A lone tryptophan sits among the strands of this binding site, on a DUF5625 domain-containing protein from Hydrogenophaga. Facing it is a helical minibinder of 79 residues.

Target: MLTAPLRIPMPLDKAGHKIDVTFDVPPPPKVSHSTGYFLGLRVLFAPSDPDRKIATIDAHPVEVRVTLHRMQDGKEVPVKIWNRVDVAKGYEPSRFESFSLRDGIAISRGSFSEHSGAPPGTPDASTYVVVFGGPGEQGPGRYRLRLETLKDIPQLKGFKAFLAYERGPDR

Starting binder: TRRELRRLQRELRRQLRRLRRAGASSRFVFRFARALREFSALLFFFDFDGNSSRLYRRLKRIYRRFSRAYRRYMRRRRR

Structure prediction before any mutation:
């Protein structure tokens, strides 16, 4: 049985790639210090020229259809995956809301890099993290994640990437 | 708070648009766009987990760094 955090190899260049996994989410390590879960991509680069490859990923957003269910009482219960959009129009006090994915479709909207501060044992590659969204904290239990890539992106052929389901940064 | 951070996000977006219209170098625009993407990702985490002082400080540092760089660039253009 897989256990979160998940790191599942995922090609980025072809539509129709599918991931369907059932996994356990363990209890949070501590009250109040835990962050909620997000769904994203971890893309690994050699340290020598990350900017060029990052620019390529940012210019060619990955699109996926994704669902998450909690296994509860013999049933699959849908779990909302939140993403962020700007909903303000004209001048009014702007509000930005997280909302469930439309038709299960997510596009990467934010990203951040992890390098030089990486824990010991991390590969020599820089890690670029792309965020699709996430359910936040839903509690321990058994979950099922289904994902399918939606478009061909030949510019991303050969990128080493992993689907990530893990807790967000707290710093 | 969250409302403050979303206002700063909107300001970074506006600053990026102005840099593009002003013809700022591709390298500067790329770095600024990267900062905005990072701000947006971290703000997503702040919204879901609420009130992390460490994330708040990190978001503020990103804003201050890049807003300062923006103001320096625009000041130089006036001359």

Every structure and verdict here is a computer's prediction, not a laboratory measurement. Each candidate swaps binder residues in the parent sequence, the best design so far, and is judged against it.

## Candidate 1: F44E/F45Q

On the binder's second helix, Phe44 lies against the target's Arg84, Val131 and Gly133, and Phe45 against its Phe38, Phe112, Val131, Gly168 and Pro169. How does F44E/F45Q change binding?

Result: Predicted binding erodes sharply, and no reliable pose emerges. Polar side chains probably suit this largely hydrophobic surface poorly.

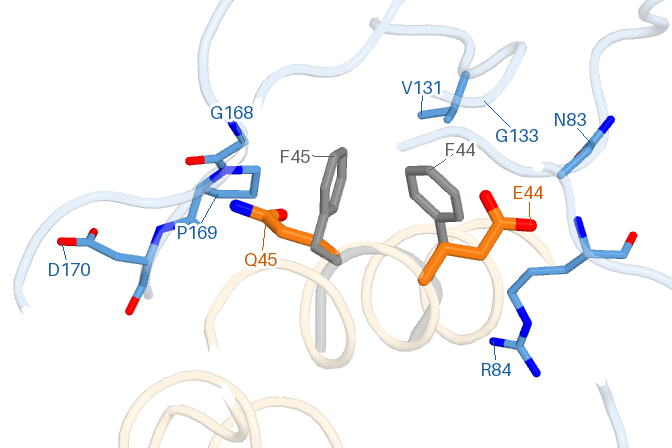
F44E/F45Q laid onto the parent's pose near Arg84, Val131 and Pro169, with old side chains gray, new ones orange and target residues blue. These views use one predicted model apiece and draw its polar contacts as dashes; the discussion ignores those that don't recur across predictions.

## Candidate 2: R34L/F45S

Arg34, also on helix 2, touches the target's Ile54 and hydrogen-bonds to its Ser113, while Phe45 covers the hydrophobic patch. Could R34L/F45S weaken the interaction?

Result: Yes, it likely weakens it greatly. The binder cannot be placed with confidence. Leucine cannot make arginine's hydrogen bond, and serine is small for the patch, so either could be responsible.

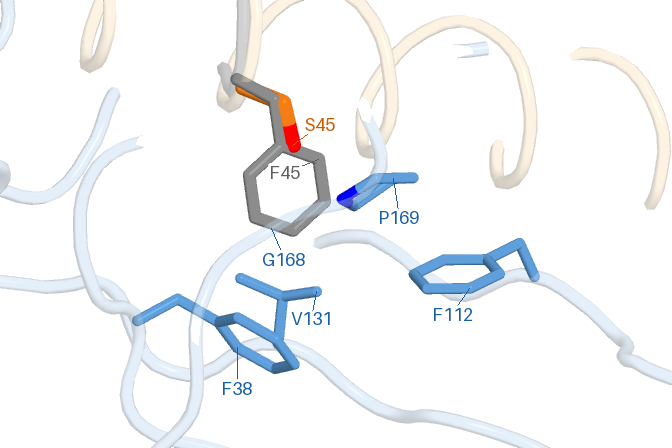
F45S laid onto the parent's pose beside the target's Phe38, Phe112 and Val131.

## Candidate 3: R34M/L55E

Arg34 changes again, along with helix 3's Leu55, which rests on the target's Asp170 and Arg171. Is R34M/L55E an improvement or a regression?

Result: A large predicted regression, with no dependable pose. Methionine gives up arginine's polar tip, and Asp170 may repel the glutamate.

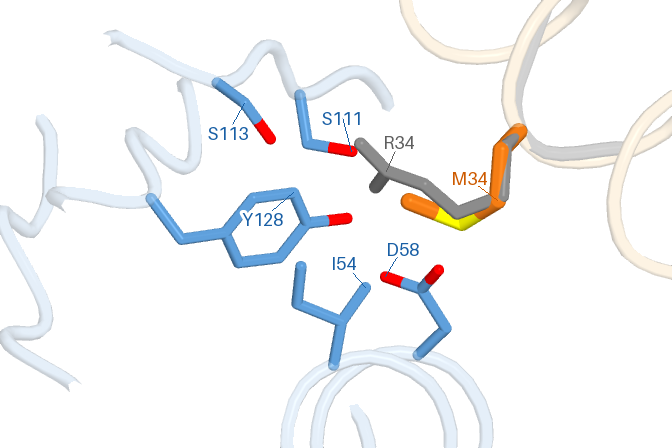
R34M laid onto the parent's pose near the target's Ile54, Asp58 and Ser113.

## Candidate 4: R10V/F30H

Arg10 on helix 1 grazes the target's Ser94, and Phe30 on helix 2 leans on its Asp51 and Ala55. With R10V/F30H, would the complex be more or less stable?

Result: Less stable, by prediction, and the pose is uncertain. Phe30 has more contact to lose, making the smaller, more polar histidine the likelier cause.

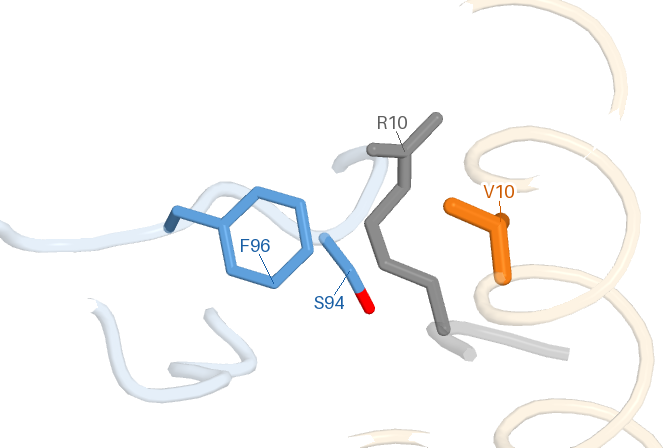
R10V near the target's Ser94 and Phe96.

## Candidate 5: F48M/D49S

Late in helix 2, Phe48 touches the target's Trp82 and Gly136. Asp49 meets the target's Thr35 and hydrogen-bonds to the backbone of its Gly36. Does F48M/D49S cost us anything?

Result: No, it gains predicted binding and becomes the parent sequence. Met48 reaches the target's Thr35, Gly36, Tyr37 and Trp82, while Ser49 keeps Thr35 but drops the hydrogen bond. Flexible methionine may fit this edge better than a rigid ring, though serine could share the credit.

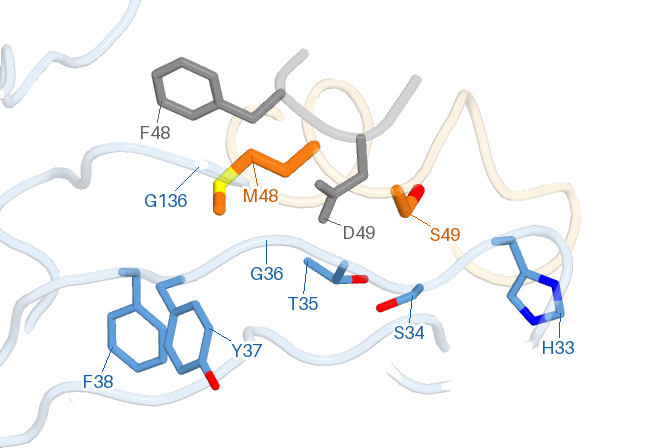
F48M/D49S beside the target's Thr35, Gly36 and Tyr37.

## Candidate 6: R34E/S52M

Arg34 now forms a salt bridge with the target's Asp51 and still touches Ile54. The binder's loop residue Ser52 hydrogen-bonds to the backbone of the target's Asp170. Does R34E/S52M weaken the interaction?

Result: Yes, severely in the prediction, which finds no convincing pose. Glutamate plausibly turns attraction to Asp51 into repulsion, and methionine lacks serine's hydroxyl.

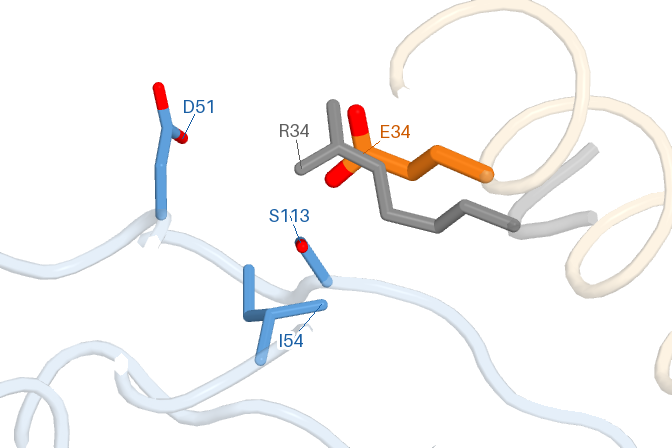
R34E near the target's Asp51, Ile54 and Ser113.

## Candidate 7: R34N/R37F

Arg34 pairs with the target's Asp51. One turn along, Arg37 pairs with the target's Asp58 and shares a backbone hydrogen bond with its Ser111. What does R34N/R37F do to binding?

Result: It erodes predicted binding. Asn34 only brushes the target, while Phe37 keeps the backbone bond and still touches Asp58. Both salt bridges vanish, and a new one from the binder's Arg27 to Asp51 apparently cannot compensate.

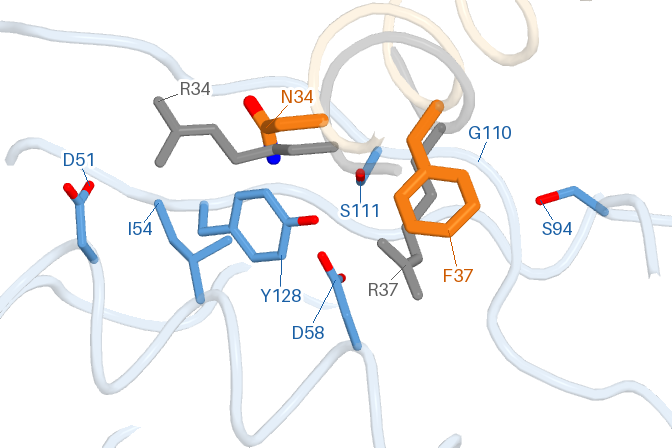
R34N/R37F near the target's Asp51, Asp58 and Ser111.

## Candidate 8: R10A/D47E

Arg10 now lies against the target's Pro93, and helix 2's Asp47 forms a salt bridge with the target's Arg84. Could R10A/D47E weaken the interaction?

Result: Unlikely; it should stay similar, and the parent stays. Glu47 preserves the charge and the bridge. Ala10 hardly reaches the target, suggesting that Arg10 contributes little.

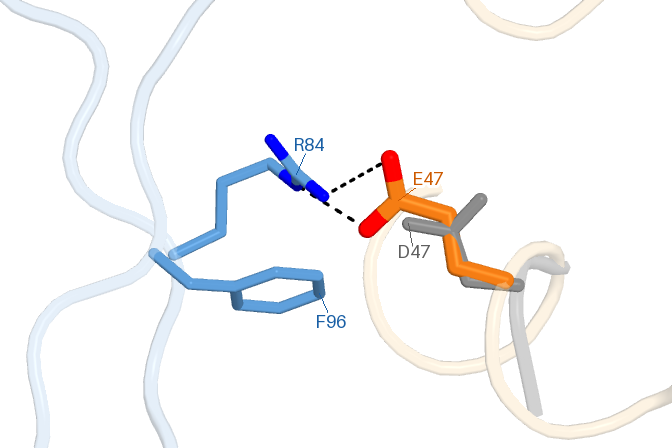
D47E beside the target's Arg84 and Phe96.

## Candidate 9: R6K/F45L

Arg6 on helix 1 touches the target's Phe96, and Phe45 spans the hydrophobic patch and the target's Thr35. Does R6K/F45L mark an improvement or a regression?

Result: A steep regression in predicted binding. Lys6 makes no lasting contact, and Leu45 keeps only the target's Phe38, Phe112 and Pro169. The binder shifts, gaining some contacts but losing Arg37's backbone bond and Asp47's salt bridge. Leucine may be too small to hold the helix in place.

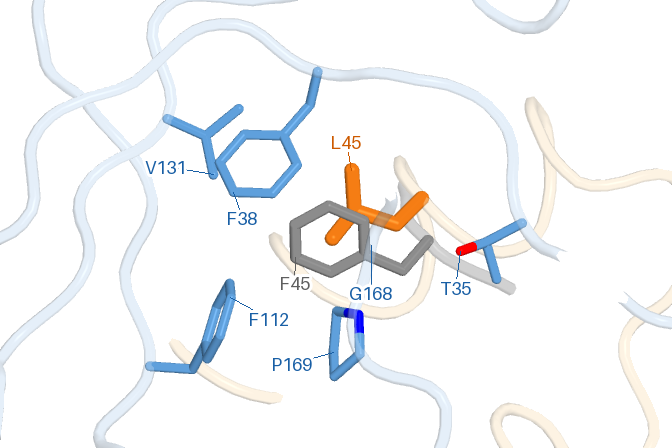
F45L among the target's Phe38, Phe112, Val131 and Pro169.

## Candidate 10: R37S/F45S

Arg37 holds the target's Asp58 and Ser111, and Phe45 fills the patch. Would R37S/F45S make the complex more or less stable?

Result: It is predicted to be far less stable, with no trustworthy pose. Two short serines presumably replace neither the salt bridge nor the ring's packing.

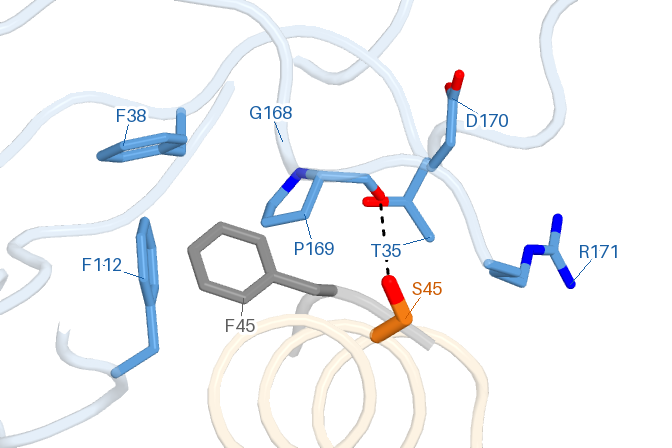
F45S near the target's Phe38, Phe112 and Pro169.

## Candidate 11: R6L/S40I

Arg6 rests on the target's Phe96, while Ser40 on helix 2 just skims the target's Arg109. Is there a binding cost to R6L/S40I?

Result: No, predicted binding improves, and this becomes the parent sequence. Leu6 settles on the target's Pro93, and Ile40 against its Arg109 and Gly110. Both plausibly add nonpolar packing, and their contributions cannot be separated.

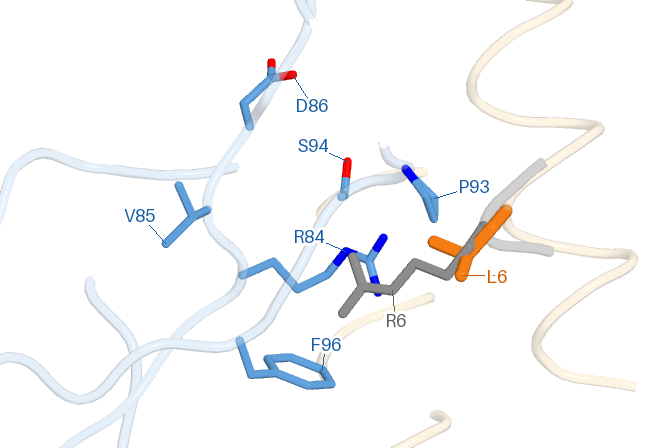
R6L near the target's Arg84, Pro93 and Phe96.

## Candidate 12: Q9E/F66W

Gln9 on helix 1 is at the fringe of the target's Arg84, and Phe66 on helix 3 has no consistent target contact. Does Q9E/F66W weaken the interaction?

Result: No, the modelled interaction is essentially unaffected, and neither swap is kept. Trp66 stays off the interface. Glu9 forms a salt bridge with Arg84, but the binder's Arg13 also approaches that positive charge, perhaps offsetting it.

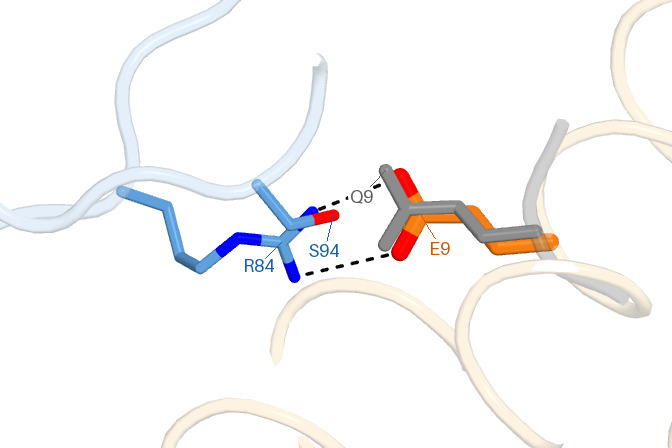
Q9E near the target's Arg84 and Ser94.

## Candidate 13: Q9E/D47E

Gln9 grazes the target's Arg84, and in this parent Asp47 lies against the target's Phe96. How does Q9E/D47E affect binding?

Result: It leaves predicted binding about as is, so the parent remains. Glu47 keeps Phe96, and Glu9 again bridges to Arg84. With no Arg13 approach appearing this time, the bridge itself may simply be worth little.

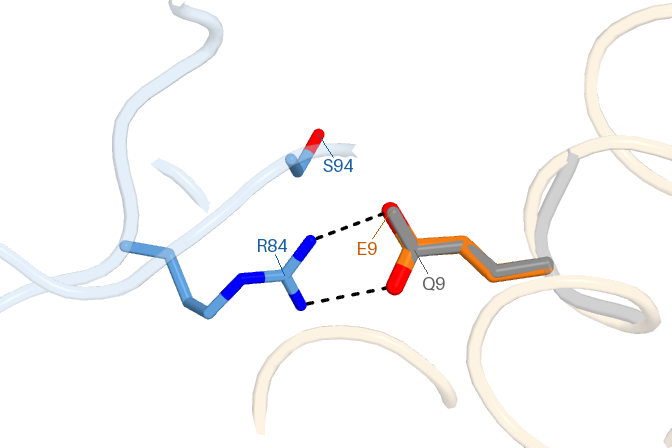
Q9E beside the target's Arg84 and Ser94.

## Candidate 14: R37L/R54H

Arg37 pairs with the target's Asp58 and bonds to its Ser111 through both side chain and backbone. Arg54 on helix 3 touches the target's like-charged Arg171. Could R37L/R54H weaken the interaction?

Result: Yes, it likely weakens it. His54 keeps its contact without the charge repulsion. Leu37 retains the packing and backbone bond but loses the salt bridge and side-chain hydrogen bond, the more probable cause.

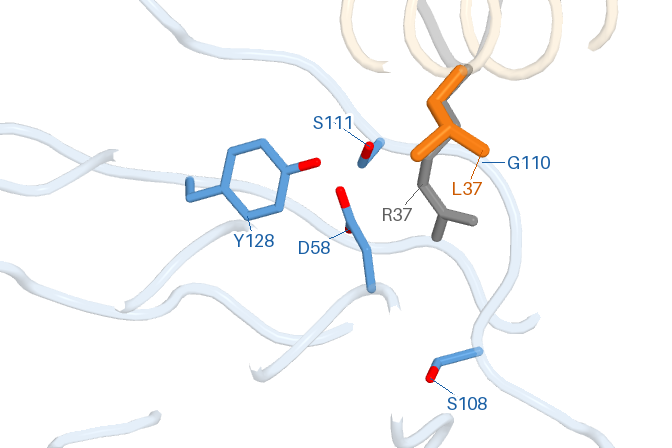
R37L near the target's Asp58, Gly110 and Ser111.

## Candidate 15: R2H/S52K

Arg2, at the start of helix 1, sits near the target's like-charged Arg84, and Ser52 bonds to the backbone of the target's Asp170. Is R2H/S52K a step forward or back?

Result: Neither; it is predicted to perform on par and is set aside. His2 hydrogen-bonds to Arg84, and the binder's Met48 and Ser49 gain hydrogen bonds, while Lys52 loses touch with the target. These changes may cancel.

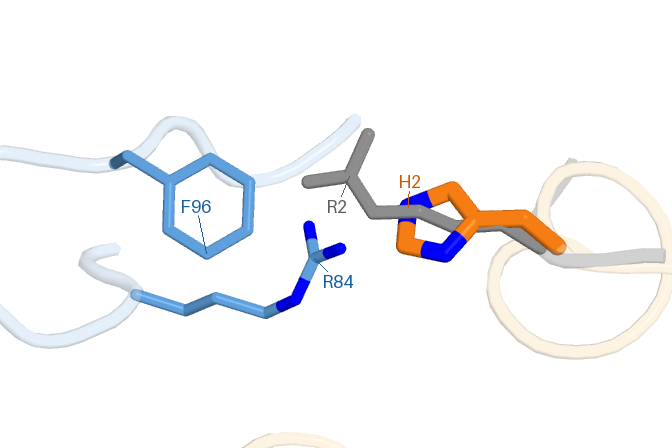
R2H near the target's Arg84 and Phe96.

## Candidate 16: Q9M/F45Y

Gln9 lightly meets the target's Arg84, and Phe45 occupies the patch. If Q9M/F45Y went in, would the complex gain or lose stability?

Result: The computed complex is much less stable. Met9 merely brushes the target's Tyr91. Tyr45 loses the target's Thr35 and Val131, and Ser49 also leaves Thr35. Position 9 has tolerated glutamate, so a poor fit for tyrosine's hydroxyl is the likelier explanation.

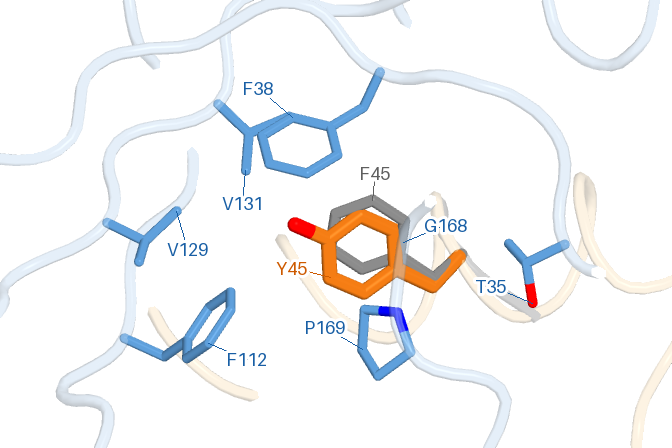
F45Y among the target's Phe38, Phe112, Val131 and Pro169.

## Candidate 17: D47M/L55K

Asp47 touches the target's Phe96, and Leu55 its Asp170 and Arg171. Does D47M/L55K cost us any binding?

Result: No cost; predicted binding holds, and the parent stands. Met47 keeps Phe96. Lys55 stays against Arg171 and hydrogen-bonds to the target's Thr35 and Pro169 backbone, perhaps balancing the loss of Ser52's bond.

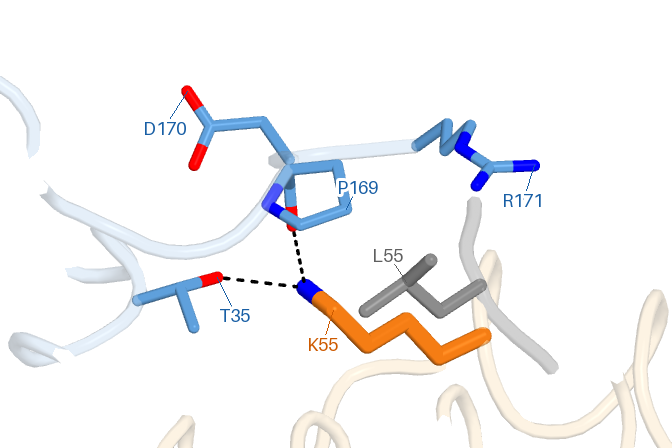
L55K near the target's Thr35, Pro169 and Arg171.

## The final design

The best design is candidate 11, carrying R6L/S40I/F48M/D49S. It is predicted to bind far better than the starting binder, with a confidently modelled interface.

Final binder: TRRELLRLQRELRRQLRRLRRAGASSRFVFRFARALREFIALLFFFDMSGNSSRLYRRLKRIYRRFSRAYRRYMRRRRR

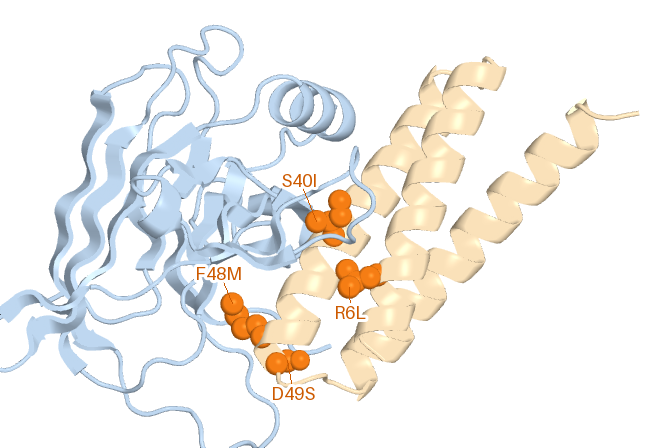
The final complex, with the target pale blue, the binder pale orange and side chains that differ from the start as orange spheres.

## What this target wants

The predictions favor an interface carried by binder helix 2, with phenylalanine at 45 against the target's Phe38, Phe112, Val131 and Pro169. Every candidate that replaces it, even with leucine or tyrosine, fares far worse, though always alongside another swap. Phe44 and Phe30 also look worth keeping, on thinner evidence.

They also favor arginine at binder positions 34 and 37, facing the target helix that carries Asp51, Ile54 and Asp58. Around this core, the modelled gains come in pairs: methionine at 48 with serine at 49, and leucine at 6 with isoleucine at 40.

Binder positions 2, 9, 10, 47, 52, 55 and 66 each accept at least one swap, and extra polar bonds to the target's Arg84 bring no clear predicted gain. The changes to avoid appear to be shrinking or adding polarity to the central phenylalanines, removing either arginine's charge, and placing acids near the target's Asp51 or Asp170.